Engineer: A tryptophan beside an arginine on a helix marks this site on an endonuclease/exonuclease/phosphatase domain-containing protein from grasses (Poaceae).

The target sequence is: MIALAWNCRGMGNSRTVQELCGLVHLYHPKIVFLLETRVSVSRVSNLRWRLGLRNCLAQDSIGLSGGIALFWDESVDVTLLSQGNAISMC

The starting nanobody is: QVQLVESGGGLVQPRGSLRLSCAASGFTSSISHMSWYRQAPGKEREMVSTINIKTGRANYSDSVKGRFTISRDNAKNTVYLHMNSLKPEDTAVYYCNALTYDDEPWGQGTQVTVSS

Modelled complex:
Amino acid sequence: MIALAWNCRGMGNSRTVQELCGLVHLYHPKIVFLLETRVSVSRVSNLRWRLGLRNCLAQDSIGLSGGIALFWDESVDVTLLSQGNAISMC
Amino acid sequence: QVQLVESGGGLVQPRGSLRLSCAASGFTSSISHMSWYRQAPGKEREMVSTINIKTGRANYSDSVKGRFTISRDNAKNTVYLHMNSLKPEDTAVYYCNALTYDDEPWGQGTQVTVSS
């Protein structure tokens, strides 16, 4: 099983999105973890379809928070044990 | 640098079908993906389908999977959304979007209305 962790420093940049799609195409990871997404949960949720990873949990980028996102394939069993106010199931 | 024009929207009865077109012009060689989004009144714009222009690989949201098909004609720089088994819930403005090297341009949208 391959997992990808990446500090993207903003998913509003089309070059960054393309790089991520390229890495996913090359390595076919079952889990992708992004730091500093700097986009809304809504934007992150749509990214699932470009990555081909249907499940996600995300935190909005608010204030100094850079935003985070976790994507996983349906073959991976992920259980949410606790969450703060900012975490959303996509 | 890339311009997108949607067409093919209209009024259709439930369980009907419709084909949307999105023609790309300008610096089209920079496009990696083309996608269809939709926005119903009072709701956020959501992606319903996307296609990798280079490989032809398509993905669909859960809400349209099995009913909609995205396809491409690279010679015409055009993608299509074939919508079947339409429901009133599919009523929305449908937007075409392209992921290019430098930006992510949008079309102006085409209205699809599903009503009995």

How do they meet?

Analyst: The structures and binding effects here are computed predictions, not measurements. Numbering is sequential along each chain. The binder's framework and CDR2 lie against target W49 and R50, while CDR3 reaches both R50 and the helix bearing S14, R15, V17 and Q18. Each mutant is compared with its parent, the best design so far.

Engineer: What happens with S35R in CDR1, N59E in CDR2 and Y101W in CDR3?

Analyst: Predicted affinity is much lower. In the parent, S35 grazes target R50, N59 rests on target W49 and hydrogen bonds to its backbone, and Y101 contacts target S14 and R15. The mutant has no reliable pose. An arginine near R50 could be repelled, but that effect isn't isolated.

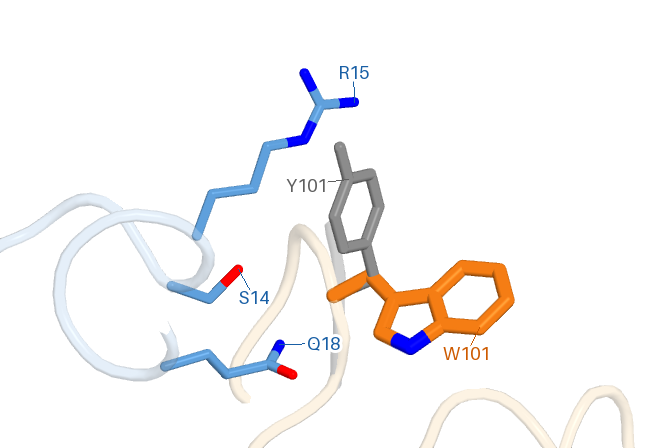
Y101W overlaid on the parent's pose near target S14, R15 and Q18, with the old side chain gray, the new orange and target residues blue. Here and below, any dashes link polar atoms that lie close in one sampled model; the text counts only contacts that most of the models share.

Engineer: And S35D with L99I in CDR3?

Analyst: This is a far poorer predicted binder. The parent's L99 nestles among target S14, V17, Q18 and R50. The new contacts are uncertain, but isoleucine branches closer to the backbone and may fit badly. Aspartate's potential attraction to R50 doesn't rescue the pair.

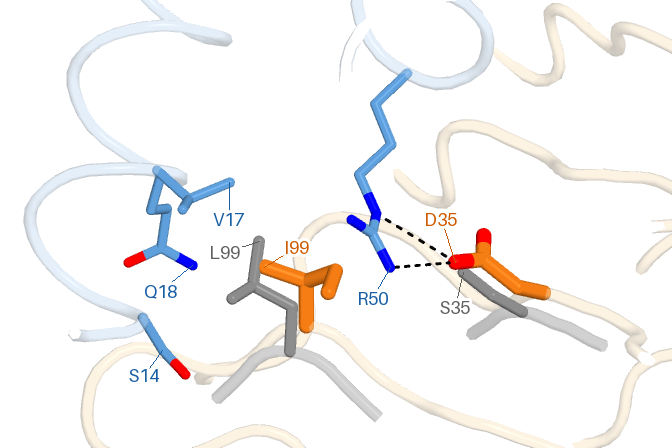
L99I and S35D beside target S14, V17, Q18 and R50.

Engineer: What about N59Y, L99F and D103N?

Analyst: They are predicted to weaken binding sharply, and the mutant can't be placed with confidence. Aromatic rings may crowd the spaces N59 and L99 fill against target W49 and R50. Binder D103 bonds to target S14 through its backbone, which asparagine could in principle preserve.

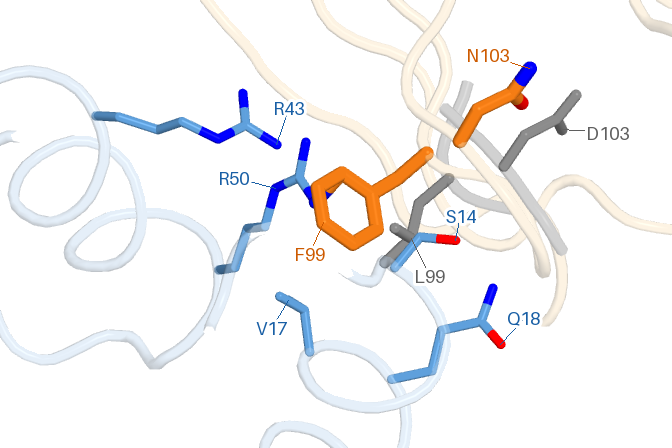
L99F and D103N with target S14, V17, Q18, R43 and R50.

Engineer: How do S35V, D103N and E104Y fare?

Analyst: The mutant is expected to be a much weaker binder. Tyrosine cannot reproduce the salt bridge from CDR3's E104 to target R50, and D103N removes more negative charge near an arginine-rich surface. Without a dependable pose, that explanation remains an inference.

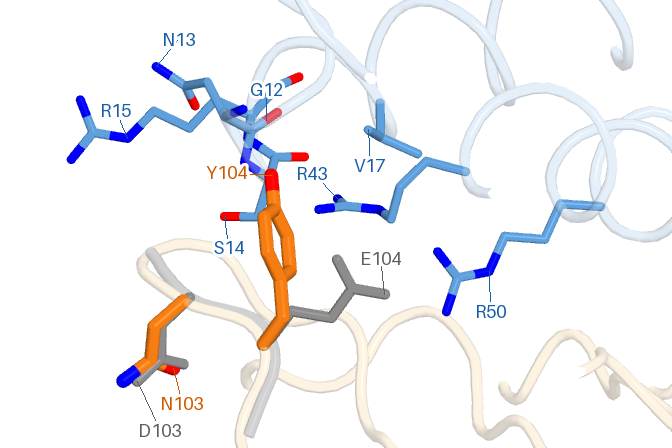
E104Y and D103N on the parent's pose, near target S14, R15, R43 and R50.

Engineer: Suppose CDR1 takes S32D and S35Y, alongside Y101R.

Analyst: That is expected to hurt greatly. In the parent, S32 lies against target Q18 and Y101 against target R15. No clear arrangement emerges for the mutant. Arginine beside R15 may be repelled, and tyrosine may be too large for position 35.

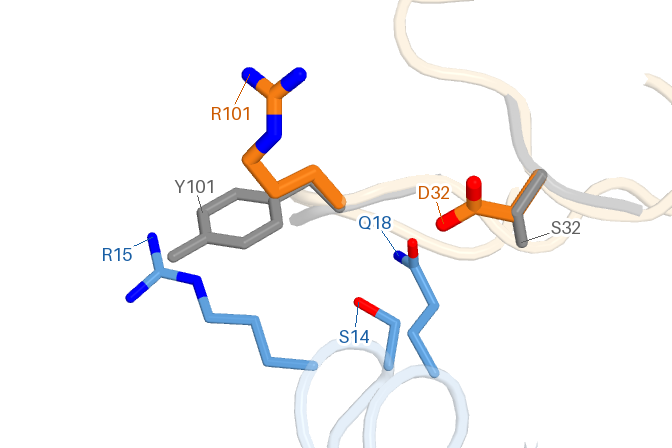
Y101R and S32D on the parent's pose, with target S14, R15 and Q18.

Engineer: What do T100V and D103G do in CDR3?

Analyst: Predicted affinity is about the same, so the parent stays. V100 retains the backbone hydrogen bonds to target S14 and Q18, and G103 the one to S14, although binder D102 loses its own to S14. Bonding through the main chain may explain the tolerance here.

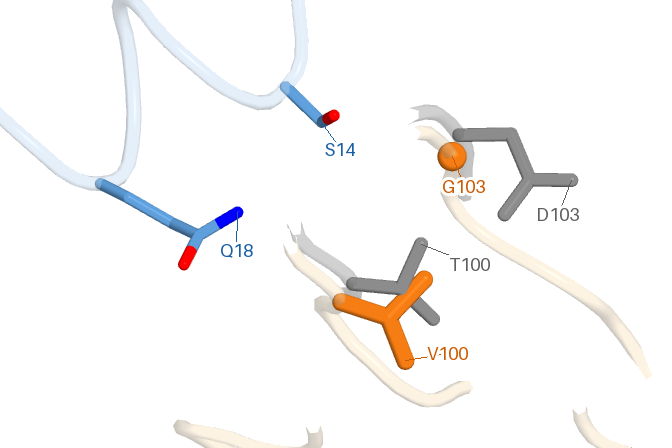
T100V and D103G beside target S14 and Q18.

Engineer: And Y101L with E104D?

Analyst: Predicted affinity is far lower, with no trustworthy pose. Aspartate keeps E104's charge but is shorter, so it may not reach target R50. Leucine also replaces the ring lying against target R15, and either substitution could be responsible.

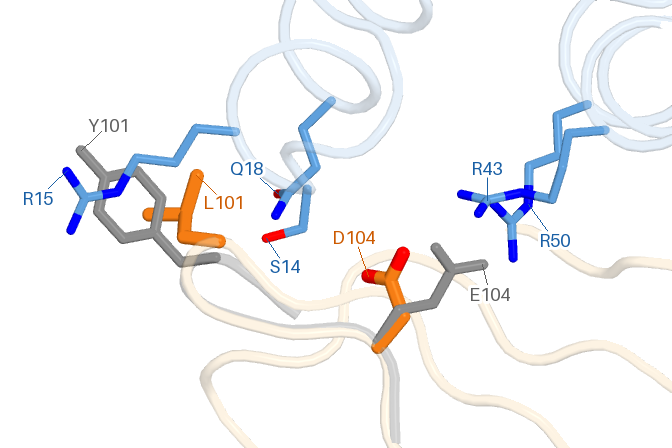
Y101L and E104D on the parent's pose, near target S14, R15, R43 and R50.

Engineer: What about H33Y in CDR1 with Y101S?

Analyst: This is a better predicted binder and becomes the parent. Y33 keeps histidine's contact with target C21, while also leaning on target R50 and hydrogen bonding to its backbone. S101 only skims target S14, R15 and Q18, giving up Y101's backbone bond and packing. The gain could come from the added reach at 33 or the reduced bulk at 101.

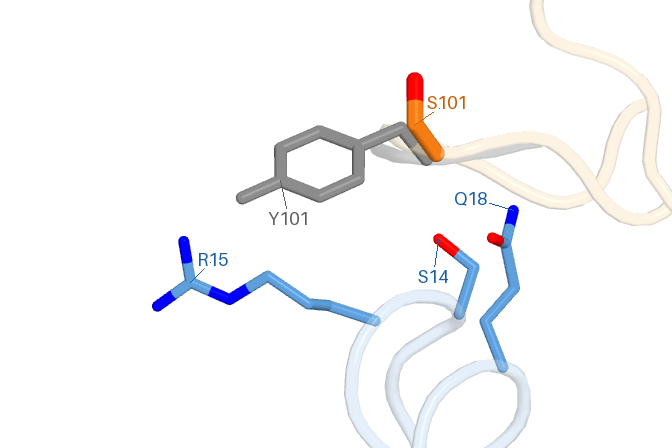
Y101S beside target S14, R15 and Q18.

Engineer: Does K54R in CDR2 change anything?

Analyst: Predicted binding is essentially unchanged, and lysine stays. K54 has no persistent target contact, and arginine merely brushes target H25. Exchanging positive side chains at this edge seems to matter little.

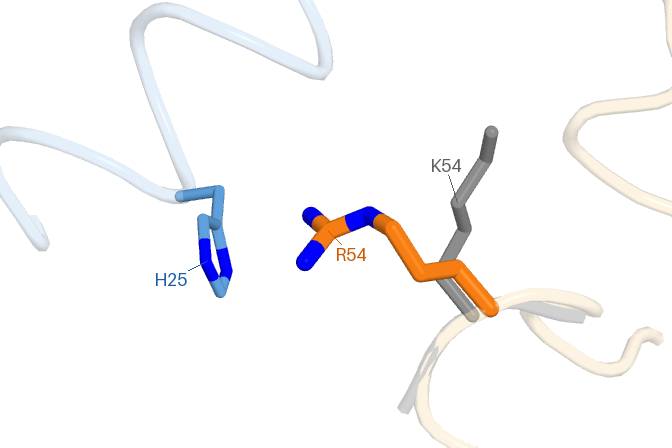
K54R near target H25.

Engineer: How about N97A, L99G and T100I, all in CDR3?

Analyst: Together they are predicted to weaken binding severely. Alanine cannot make N97's hydrogen bond to target R50, and glycine removes the leucine lodged between R50 and the neighbouring helix. Isoleucine might also disturb T100's backbone bonds, but the mutant's placement is unresolved.

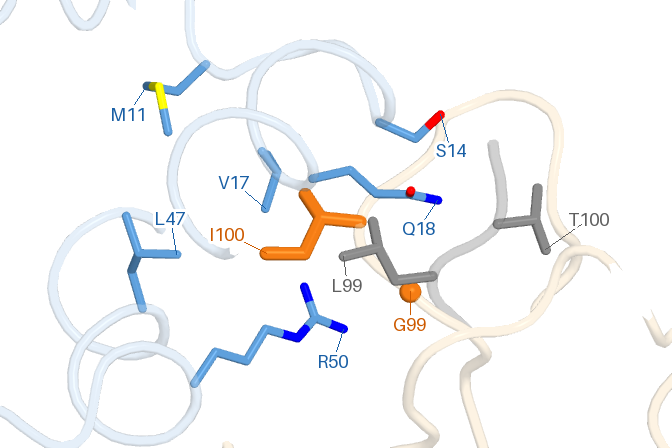
T100I and L99G on the parent's pose, with target S14, V17, Q18 and R50.

Engineer: And Y33W with N97D?

Analyst: The result is a much poorer predicted binder, lacking a reliable pose. Tryptophan may be too bulky where Y33 meets target C21 and R50. Aspartate might seem a natural partner for R50, but it loses asparagine's hydrogen bond donor and could be costly to bury.

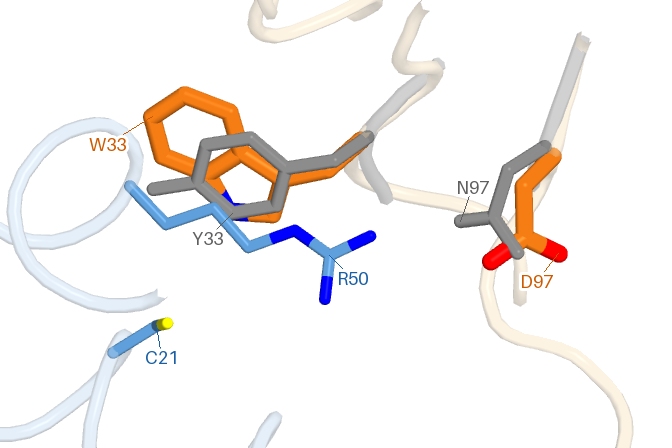
Y33W and N97D on the parent's pose, beside target C21 and R50.

Engineer: What follows from S30R and S35G in CDR1, plus T100N?

Analyst: Predicted affinity is much lower. The parent's S30 and S35 only graze target Q18 and R50, respectively, while T100 bonds through its backbone. Those contacts don't explain the loss, and the new ones are uncertain. Altered loop shape is one possibility.

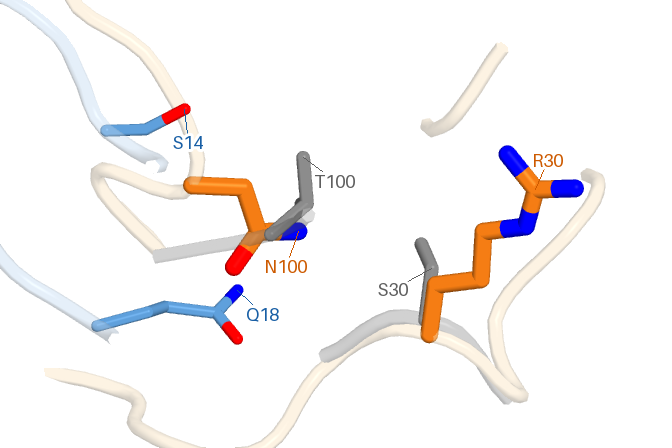
T100N and S30R on the parent's pose, near target S14 and Q18.

Engineer: What about Y33F with K54D and T55V in CDR2?

Analyst: These are predicted to strengthen binding, and all carry forward. F33 loses the hydrogen bond to target R50's backbone but still rests on C21 and R50. V55 settles against target H25, which threonine hardly reaches, and binder S30 and S32 gain contacts with target Q18. D54, like lysine, has no lasting partner, though its charge may suit this basic site. The individual contributions aren't separated here.

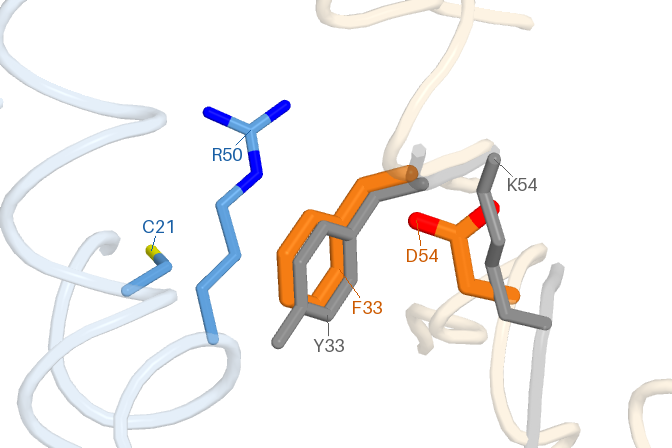
Y33F and K54D, with target C21 and R50.

Engineer: And S35W with D103T?

Analyst: They are expected to hurt badly, leaving no convincing pose. Tryptophan may not fit where the small S35 approaches target R50. Threonine could also shift the backbone through which D103 bonds to target S14.

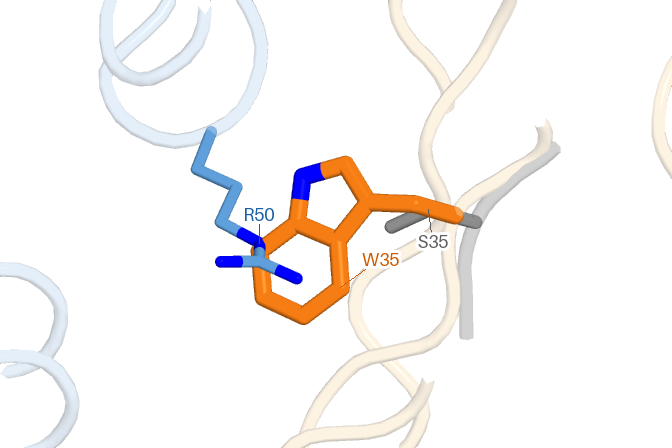
S35W on the parent's pose, beside target R50.

Engineer: What does T100V do alone?

Analyst: This mutant is expected to be a far weaker binder. V100 loses the backbone bonds to target S14 and Q18, and binder N59 stops packing against target W49, suggesting a wider shift. The same substitution is tolerated alongside D103G in the starting design, so its effect apparently depends on the surrounding sequence.

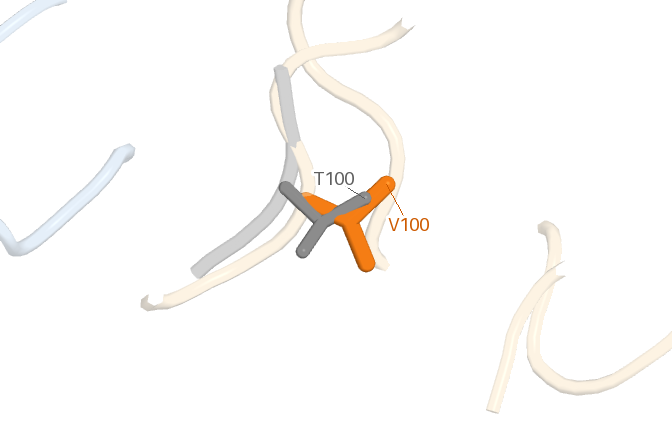
T100V, with the parent overlaid on the mutant's pose.

Engineer: And the reversal V55T?

Analyst: Predicted affinity hardly moves, so valine stays. Packing against target H25 fades to a light touch. That suggests the earlier gain owes more to Y33F or K54D than to valine.

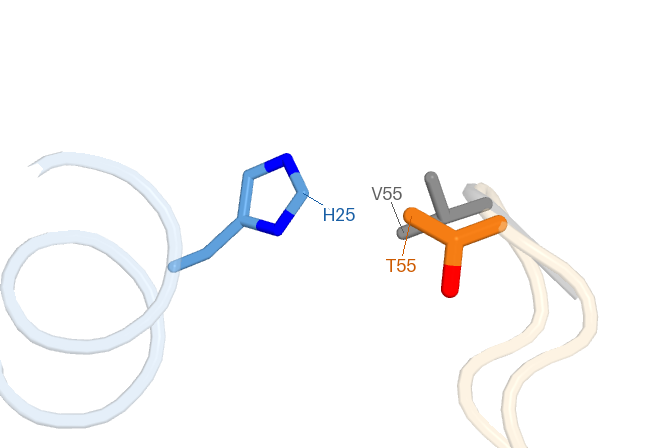
V55T beside target H25.

Engineer: What about F33H, restoring the starting residue?

Analyst: Predicted affinity is higher, and this becomes the parent. H33 keeps the contact with target C21 and gives up the one with R50, while binder E104 gains a salt bridge to target R43. The smaller, polar ring may let CDR3 settle differently.

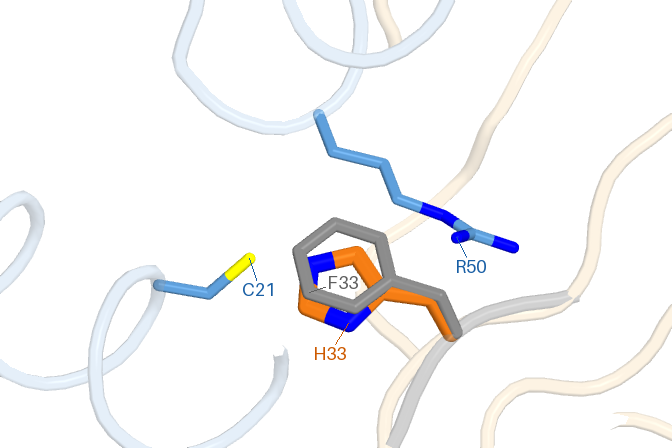
F33H beside target C21 and R50.

Engineer: How do S30G and I31T in CDR1 fare with N59Y?

Analyst: They make a far poorer predicted binder with no dependable pose. In the parent, S30's backbone bonds to target Q18, I31 brushes it, and N59 holds target W49. Tyrosine may spoil that fit, or glycine may loosen CDR1.

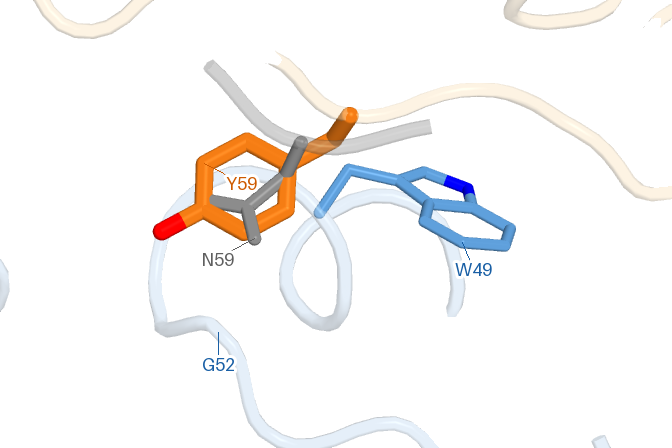
N59Y near target W49 and G52.

Engineer: Which design is best overall?

Analyst: The one carrying K54D, T55V and Y101S, with histidine back at 33. Its predicted affinity is much higher than the starting design's, and its modelled interface is moderately confident.

Its sequence is: QVQLVESGGGLVQPRGSLRLSCAASGFTSSISHMSWYRQAPGKEREMVSTINIDVGRANYSDSVKGRFTISRDNAKNTVYLHMNSLKPEDTAVYYCNALTSDDEPWGQGTQVTVSS

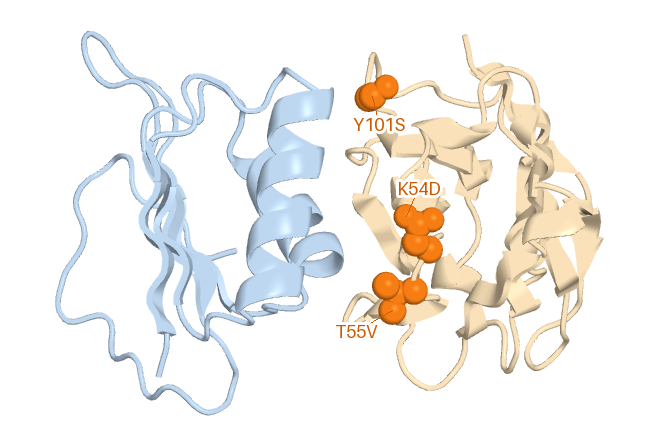
The whole complex, with the target pale blue, the binder pale orange and the side chains from K54D, T55V and Y101S as orange spheres.

Engineer: So what does this target want from a binder?

Analyst: The predictions favor acidic side chains facing its arginines: binder E104 with target R43 and R50, D102 with R15, and D62 with R54. They favor keeping leucine at 99 between the helices, N97 bonded to target R50, and M47, T50 and N59 around target W49, although M47, T50, D62 and D102 are never varied. CDR3's backbone holds target S14, R15 and Q18, with threonine the safer choice at 100.

The preferred combination also has histidine at 33 against target C21, a small serine at 101 and aspartate at 54, while either valine or threonine serves at 55. The predictions argue against replacing S35, N59, N97, L99 or E104, with the caution that every substitution at those positions comes alongside others, so none is shown to be harmful alone.